The target is a glycosyltransferase 25 family protein from Pseudomonadota, possibly just one domain of it.

Target sequence: MPLPLVFINLERDAERRDRLQAQLQQTPLPSERFPAVWWADVPAAQAQQWYSDALNARQYYKPLRNGEKGCYASHIGAWQQLLASDAPALVVLEDDVRLTPQFTEVIEAIAALKEPWDMVKLLGRDREKTRSQRPLTGNTVLVDYARVPSMTAGYVISRAGAARLLERRQPFGRPIDVDLRFWWECGDLRILGVSPAAIELDDTSLVSSIWDERDTLTPAQRWRKFCMKMALTLGNAWHRRRLPRL

Starting minibinder: MNYDSRMELRILIILRRLIRRGNKKLIKQFLSLLEELFKRSNSSDDDDDDDEFEAKVLRLILIFIRVFRR

Computed backbone of the complex, before any changes:
Amino acid sequence: MPLPLVFINLERDAERRDRLQAQLQQTPLPSERFPAVWWADVPAAQAQQWYSDALNARQYYKPLRNGEKGCYASHIGAWQQLLASDAPALVVLEDDVRLTPQFTEVIEAIAALKEPWDMVKLLGRDREKTRSQRPLTGNTVLVDYARVPSMTAGYVISRAGAARLLERRQPFGRPIDVDLRFWWECGDLRILGVSPAAIELDDTSLVSSIWDERDTLTPAQRWRKFCMKMALTLGNAWHRRRLPRL
Amino acid sequence: MNYDSRMELRILIILRRLIRRGNKKLIKQFLSLLEELFKRSNSSDDDDDDDEFEAKVLRLILIFIRVFRR
Repeated sequence: MPLPLVFINLERDAERRDRLQAQLQQTPLPSERFPAVWWADVPAAQAQQWYSDALNARQYYKPLRNGEKGCYASHIGAWQQLLASDAPALVVLEDDVRLTPQFTEVIEAIAALKEPWDMVKLLGRDREKTRSQRPLTGNTVLVDYARVPSMTAGYVISRAGAARLLERRQPFGRPIDVDLRFWWECGDLRILGVSPAAIELDDTSLVSSIWDERDTLTPAQRWRKFCMKMALTLGNAWHRRRLPRL
Repeated sequence: MNYDSRMELRILIILRRLIRRGNKKLIKQFLSLLEELFKRSNSSDDDDDDDEFEAKVLRLILIFIRVFRR
């Protein structure tokens, strides 16, 4: 039974939508568009339910940009949609990805997994350090990360994973890709990956990411970033000892 | 809106104990390693620095163990 798929897309990004839809039409997966949250349009009451300035000040080194808040809220909406359905898991894509030829085969293999998992990331770097790995399908391996990578452009999420994230990440204070790296905060959220990647970033995605990451930090923000990276490194090293190997 | 200062407190506790023991070599090693970690955490090269950052954090932990073993 094919897993459902949503892709997160702003209405104004019609070119991104059309390119991804054309690719998805070549797959047997039932897919639909998820309207991305545009933060400027979010009523204040809803914004406070999603994003907490107080939590941000506790756990992160700078305020989030509207794009980061909208992105996170969109993923929350996708997880809520999964839990409102009867599906066992959901494929979630951002709209700035290309599918590899192995995409459908990999999704089908993930759907058949016997190991417990909450999320399987579809995009990763070529040199991801792993704790363990095993064959998945074809030339693709299932990986258990030494450190969860930050990229969140595509993944498969289980009902259990969605429930854990919805319970612990409303409100949120970090960008989603950072929050996922703190997996022990969500009841030891089990995040796996695939190698080689099942999706690739589009060229338009790379330009947008570069500009968003160039903010100049104050000395206090630099210190807080350092402290956060220390907490992340130590927390991961300590808590990953409880995780089973593949 | 209070910043979570638990990591800062942990660093200060270790440093205070190093100073009380008067071991200048360990103090120098600890501070040098903290400086390296701080500089790497603020580098624009995210992927390569994660492995080196973790390795240096492990070395910092080894200094911590020496301090608390007497």

All structures and binding effects described here were computed, not measured.

The first design, Asp4→Leu/Phe38→Leu/Asp50→Phe, was predicted to bind more loosely than the starting binder. Leu4 traded the target's Arg58 for Arg224, Cys227 and Met228, while Leu38 kept the target's Trp223 and Phe226 but lost Arg222. Phe50 put a greasy ring among the target's Arg147, Arg181 and Lys229, plausibly a poor match for those charges. The binder also shifted, making blame hard to assign, and the starting sequence remained the current lead.

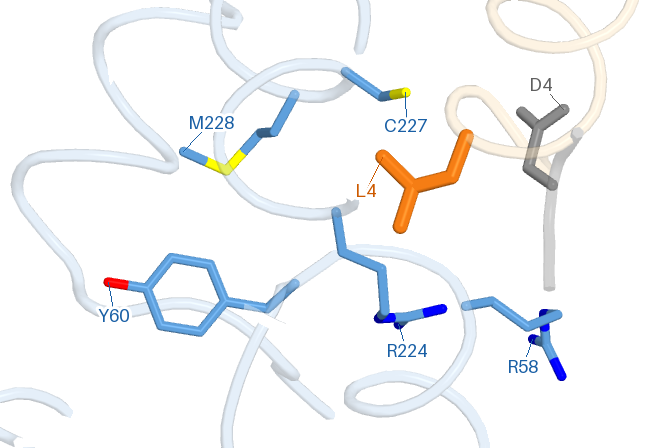
Asp4→Leu near the target's Arg58, Arg224, Cys227 and Met228, with the old side chain gray, the new one orange and target residues blue. Dashes in these pictures mark polar contacts in a single prediction; only those that persist from model to model count as bonds in the text.

The computed verdict on Asp4→Ala/Arg6→Glu/Leu12→His was improved binding. In the binder's first helix, Asp4 had rested against the target's Arg58, whereas Ala4 lay against Cys227, a reasonable neighbor for a methyl group. Positions 6 and 12 had no lasting target contact before or after. The contacts did not clearly explain the gain, and all three mutations were carried into the new lead.

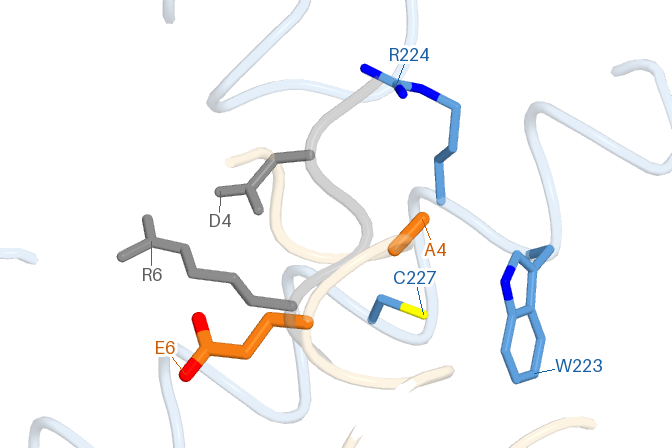
Asp4→Ala and Arg6→Glu, shown with the target's Trp223, Arg224 and Cys227.

Placed in the current lead, Asp51→Ala/Glu54→Ile/Ile61→Thr shifted predicted binding sharply for the worse. No reliable complex emerged. In the lead's third helix, both acids had formed salt bridges to the target's Arg147, Glu54 also to Arg240, and Ile61 had touched its Leu234. Removing those charges while making a hydrophobic contact more polar probably undermined this helix's hold.

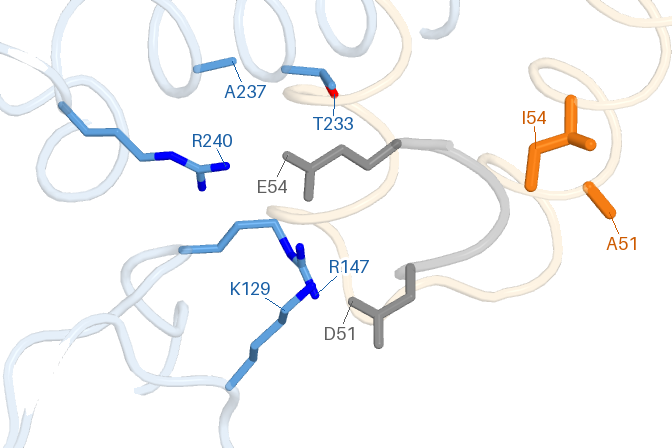
Glu54→Ile and Asp51→Ala laid onto the earlier pose, near the target's Lys129, Arg147 and Arg240.

In the Met1→Gly/Ile11→Val design, modelled recognition of the target was poorer. The binder's Ile11 had leaned on the target's Trp223, which the shorter valine no longer held steadily. Gly1 only grazed the target's Arg58, and the neighboring binder residues Asn2 and Tyr3 lost contacts, so either mutation could have contributed.

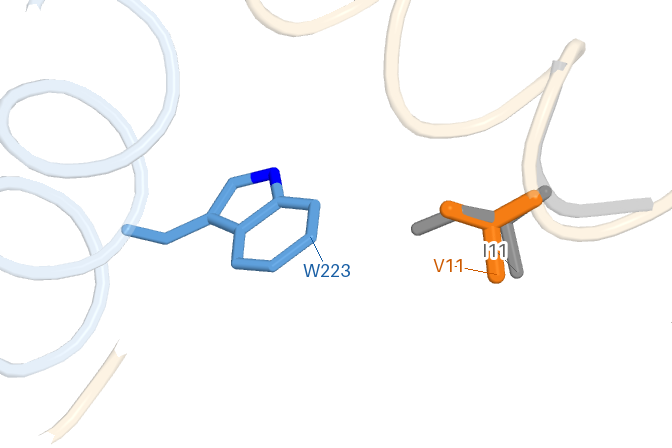
Ile11→Val beside the target's Trp223.

With Glu8→Asp/Leu37→Tyr, predicted binding deteriorated badly against the current lead. The binder's Glu8 had hydrogen-bonded to the target's Trp223, and Leu37, in the second helix, had nestled against its Phe226. The new complex could not be placed with confidence, but aspartate may have been too short and tyrosine too bulky.

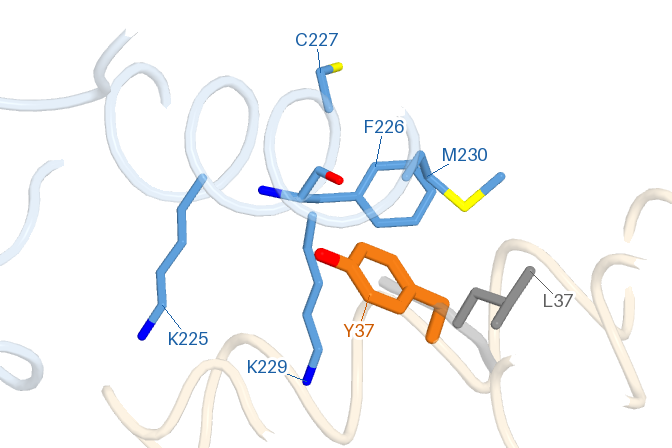
Leu37→Tyr laid onto the earlier pose, near the target's Phe226, Lys229 and Met230.

Leu37→Phe/Ser44→Tyr was predicted to bind far more loosely than the current lead. Phe37 kept the target's Phe226 and added Met230, while loop residue 44 stayed peripheral, near its Arg214. However, the binder shifted, Tyr3 lost the target's Cys227 and Met228, and the binder's Asp47 approached the like-charged Glu128. The extra bulk may have disturbed the overall fit.

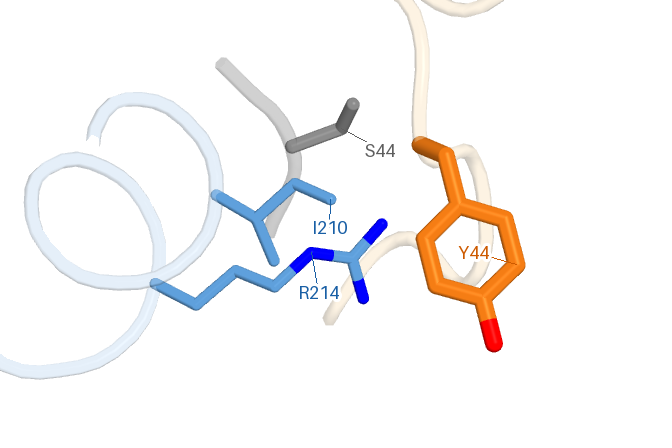
Ser44→Tyr near the target's Ile210 and Arg214.

For Leu37→Arg/Phe38→Val/Asn42→Lys, the computed verdict was greatly reduced binding. These second-helix residues had together covered the target's Arg222, Trp223 and Phe226, and the design gave no trustworthy pose. Likely liabilities were a charge against Phe226, a missing aromatic ring, and a lysine beside the already positive Arg222.

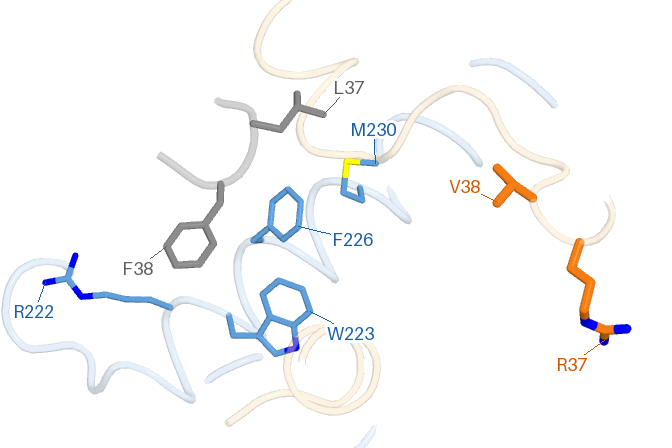
Phe38→Val and Leu37→Arg laid onto the earlier pose, near the target's Arg222, Trp223 and Phe226.

Leu34→Met/Asp45→Asn left predicted binding about where it was. The flexible Met34 made fuller contact with the target's Phe226 than leucine had, and loop residue 45 only skimmed its Arg214 either way. Both mutations looked tolerable, but neither was kept.

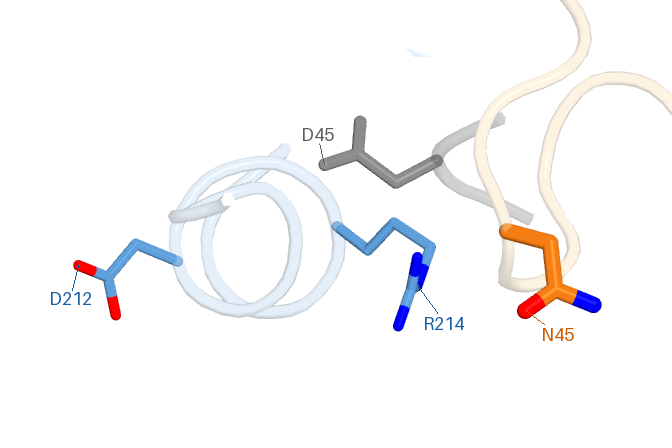
Asp45→Asn near the target's Asp212 and Arg214.

Modelled recognition was much poorer with Asp45→Arg/Asp50→Pro/Leu60→Lys. No dependable binding geometry was found. In the lead, Asp50 had formed a salt bridge with the target's Lys229, while Asp45 and Leu60 had only brushed its Arg214 and Met230, respectively. All three mutations made the binder less negative, probably unhelpful against so basic a surface, and proline may also have constrained the loop.

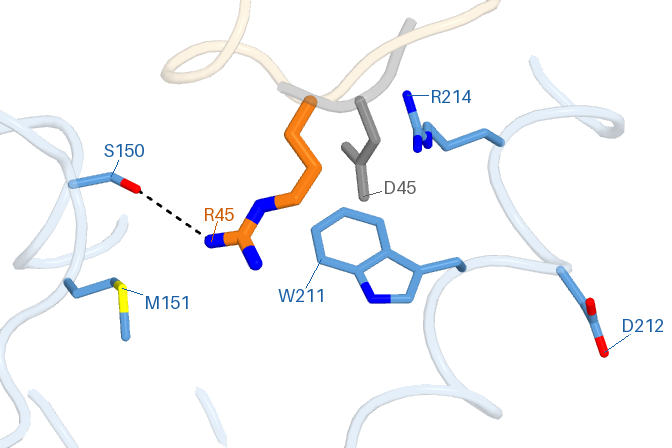
Asp45→Arg with the target's Trp211, Asp212 and Arg214.

With Tyr3→Asp/Asp46→Ser/Val57→Ala, predicted binding held roughly steady. The binder's Tyr3 had spanned the target's Gln59, Cys227, Met228 and Ala231 and hydrogen-bonded to Arg174. Asp3 kept only Gln59 of these but formed a salt bridge with the target's Arg58, which also gained backbone hydrogen bonds from the binder's Ala4 and Ser5. Ser46 gave up a salt bridge to the target's Arg125, and Ala57 retained its Met230 and Leu234 but not Thr233. Gains and losses may have cancelled, and the lead stayed unchanged.

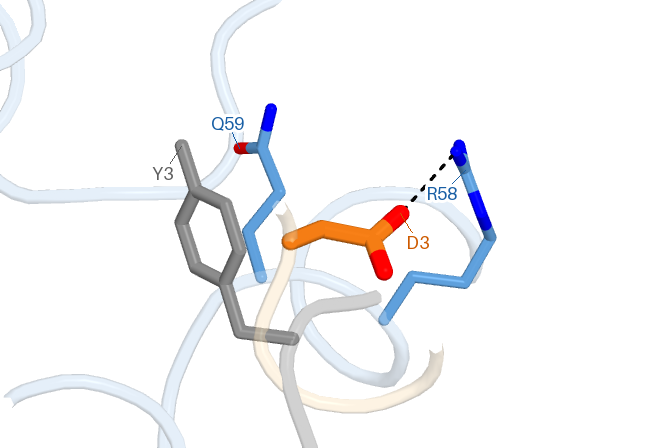
Tyr3→Asp beside the target's Arg58 and Gln59.

Phe38→Glu/Asp51→Glu/Ile61→Val was expected to bind much more loosely than the current lead. Glu38 lost the target's Arg222 and Trp223, leaving a carboxylate against the nonpolar Phe226, plausibly the greatest cost. Residue 51 switched its salt bridge from the target's Arg147 to Lys129, and the shorter Val61 hardly reached its Leu234.

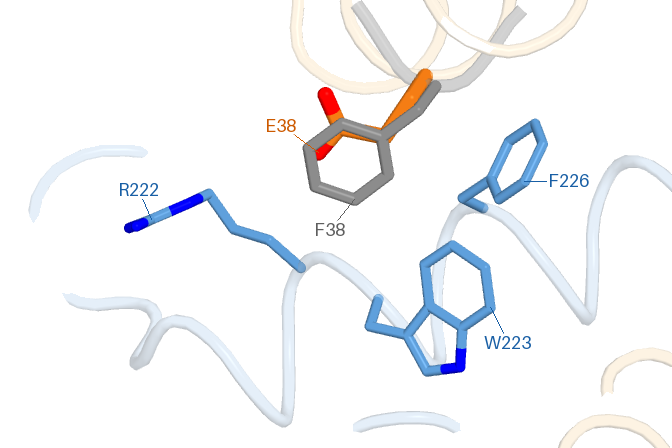
Phe38→Glu with the target's Arg222, Trp223 and Phe226.

The computed verdict on Phe38→Val/Asn42→Asp/Asp46→Glu was reduced binding. Val38 still met the target's Trp223 and Phe226 but lost Arg222, which Asp42 engaged through a new salt bridge. Glu46 swapped its predecessor's salt bridge to Arg125 for hydrogen bonds to the target's Tyr61 and Arg181. These polar gains apparently fell short of replacing what was lost.

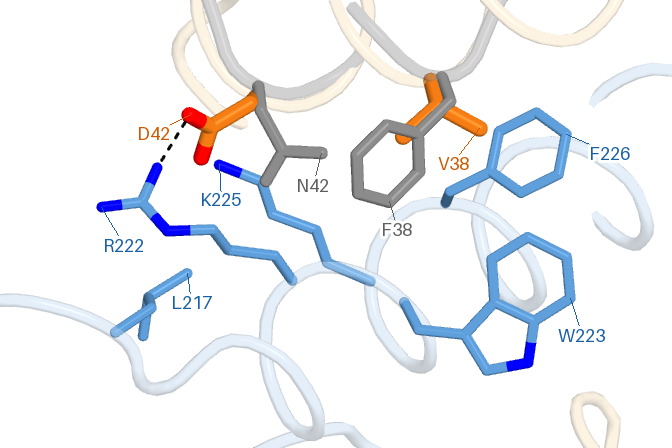
Phe38→Val and Asn42→Asp near the target's Arg222, Trp223 and Phe226.

Asp45→Leu/Phe53→Leu shifted predicted binding strongly in the unfavorable direction. The binder's Phe53, in the third helix, had covered the target's Lys229 and Met230, but leucine reached only Lys229. Leu45 lost a marginal contact with the target's Arg214. Since neutral Asn45 had been tolerated, the missing ring seemed a likelier cause than the missing charge, although a greasy loop residue may also have hurt.

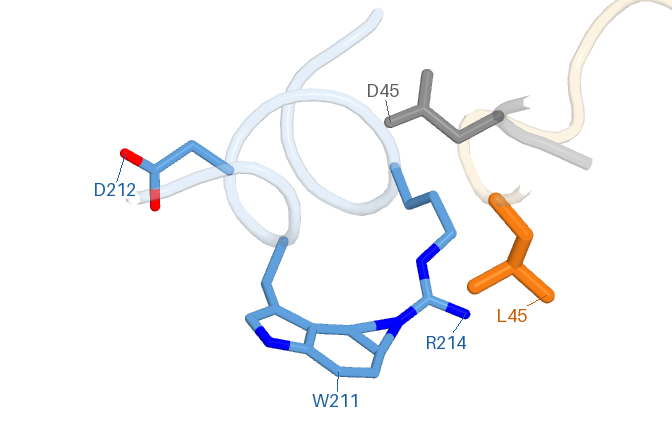
Asp45→Leu near the target's Trp211, Asp212 and Arg214.

In the Ser41→Ala/Val57→Ala design, modelled recognition was better. Residue 41 still touched the target's Phe226, now without a hydroxyl, and the binder's Asn42 regained a hydrogen bond to the backbone of Arg222. Ala57 again kept the target's Met230 and Leu234 while releasing Thr233. Alanine favors helices and suits nonpolar neighbors, so either mutation could have helped. Both went into the new lead.

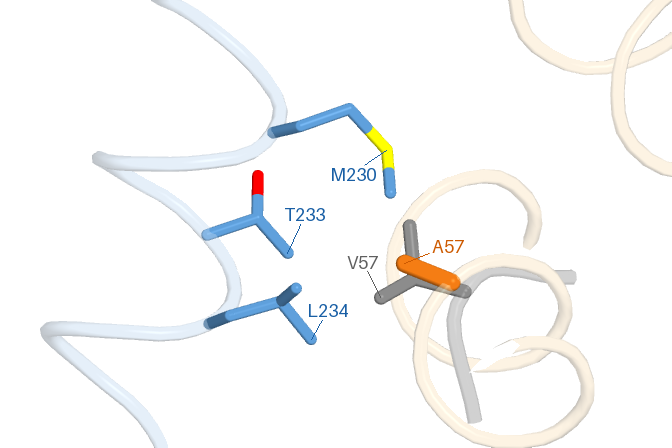
Val57→Ala with the target's Met230, Thr233 and Leu234.

With Tyr3→Asp/Asp47→Glu, predicted binding deteriorated relative to this new lead. Asp3 gave up tyrosine's broad contacts and its hydrogen bond to the target's Arg174, this time without a compensating salt bridge to Arg58. Glu47 formed a salt bridge to the target's Arg125 that aspartate had lacked, but the binder's Asp48 lost hydrogen bonds to Ser150 and Arg181, and Asp50 replaced Asp49 as a partner of the target's Arg147.

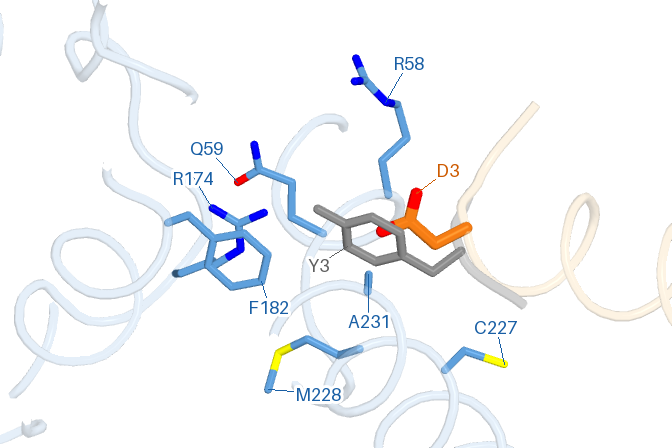
Tyr3→Asp near the target's Arg58, Arg174, Cys227, Met228 and Ala231.

Asp47→Glu/Leu58→Ile was predicted to be on par with the current lead and was not kept. Residue 47 moved from glancing contacts with the target's Arg181, Lys225 and Lys229 to one with Arg125, whose salt bridge to the binder's Asp46 disappeared. Binder residue 58 stayed at the fringe of the target's Leu234. This tolerance of Glu47 suggested that losing Tyr3 had been the previous design's main problem.

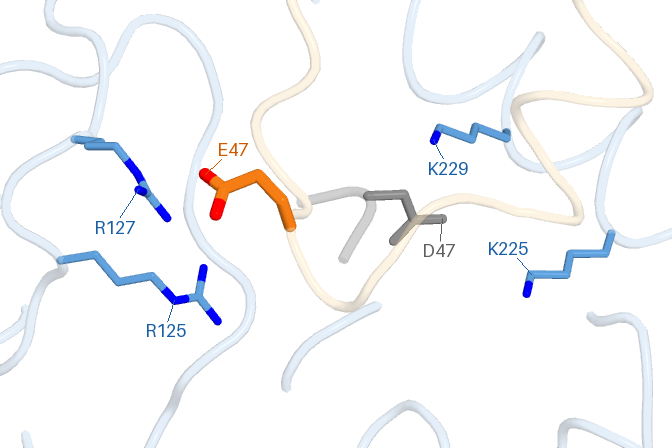
Asp47→Glu with the target's Arg125, Arg127, Lys225 and Lys229.

The best design overall carried Asp4→Ala/Arg6→Glu/Leu12→His/Ser41→Ala/Val57→Ala. It was predicted to bind far better than the starting binder, with a confidently modelled interface.

Final sequence: MNYASEMELRIHIILRRLIRRGNKKLIKQFLSLLEELFKRANSSDDDDDDDEFEAKALRLILIFIRVFRR

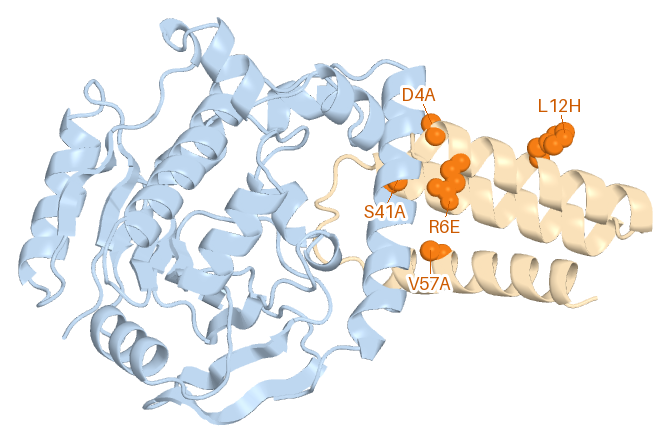
The final complex, with the target pale blue, the binder pale orange and side chains differing from the start as orange spheres.

The predictions favored a close nonpolar fit along the target helix bearing Trp223, Phe226, Cys227, Met230 and Leu234. On the binder, that meant aromatic rings at Tyr3, Phe38 and Phe53, aliphatic side chains at Met7, Ile11, Leu37 and Ile61, leucine or methionine at 34, and small alanines at 4, 41 and 57. The binder's Glu8 and Asn42 added hydrogen bonds to the target's Trp223 and Arg222 backbone.

Beside that patch, the predictions favored acids. The binder's Asp46, Asp48, Asp49, Asp50, Asp51 and Glu54 paired with a basic cluster formed by the target's Arg125, Lys129, Arg147, Arg181, Lys229 and Arg240.

The changes to avoid, judging by the modelled outcomes, were replacing Phe38, shrinking Ile11, Phe53 or Ile61, putting a ring or charge at 37, and exchanging the acids at 45, 50, 51 and 54 for greasy or positive residues. Because mutations always came in groups, these preferences for individual positions remained inferences.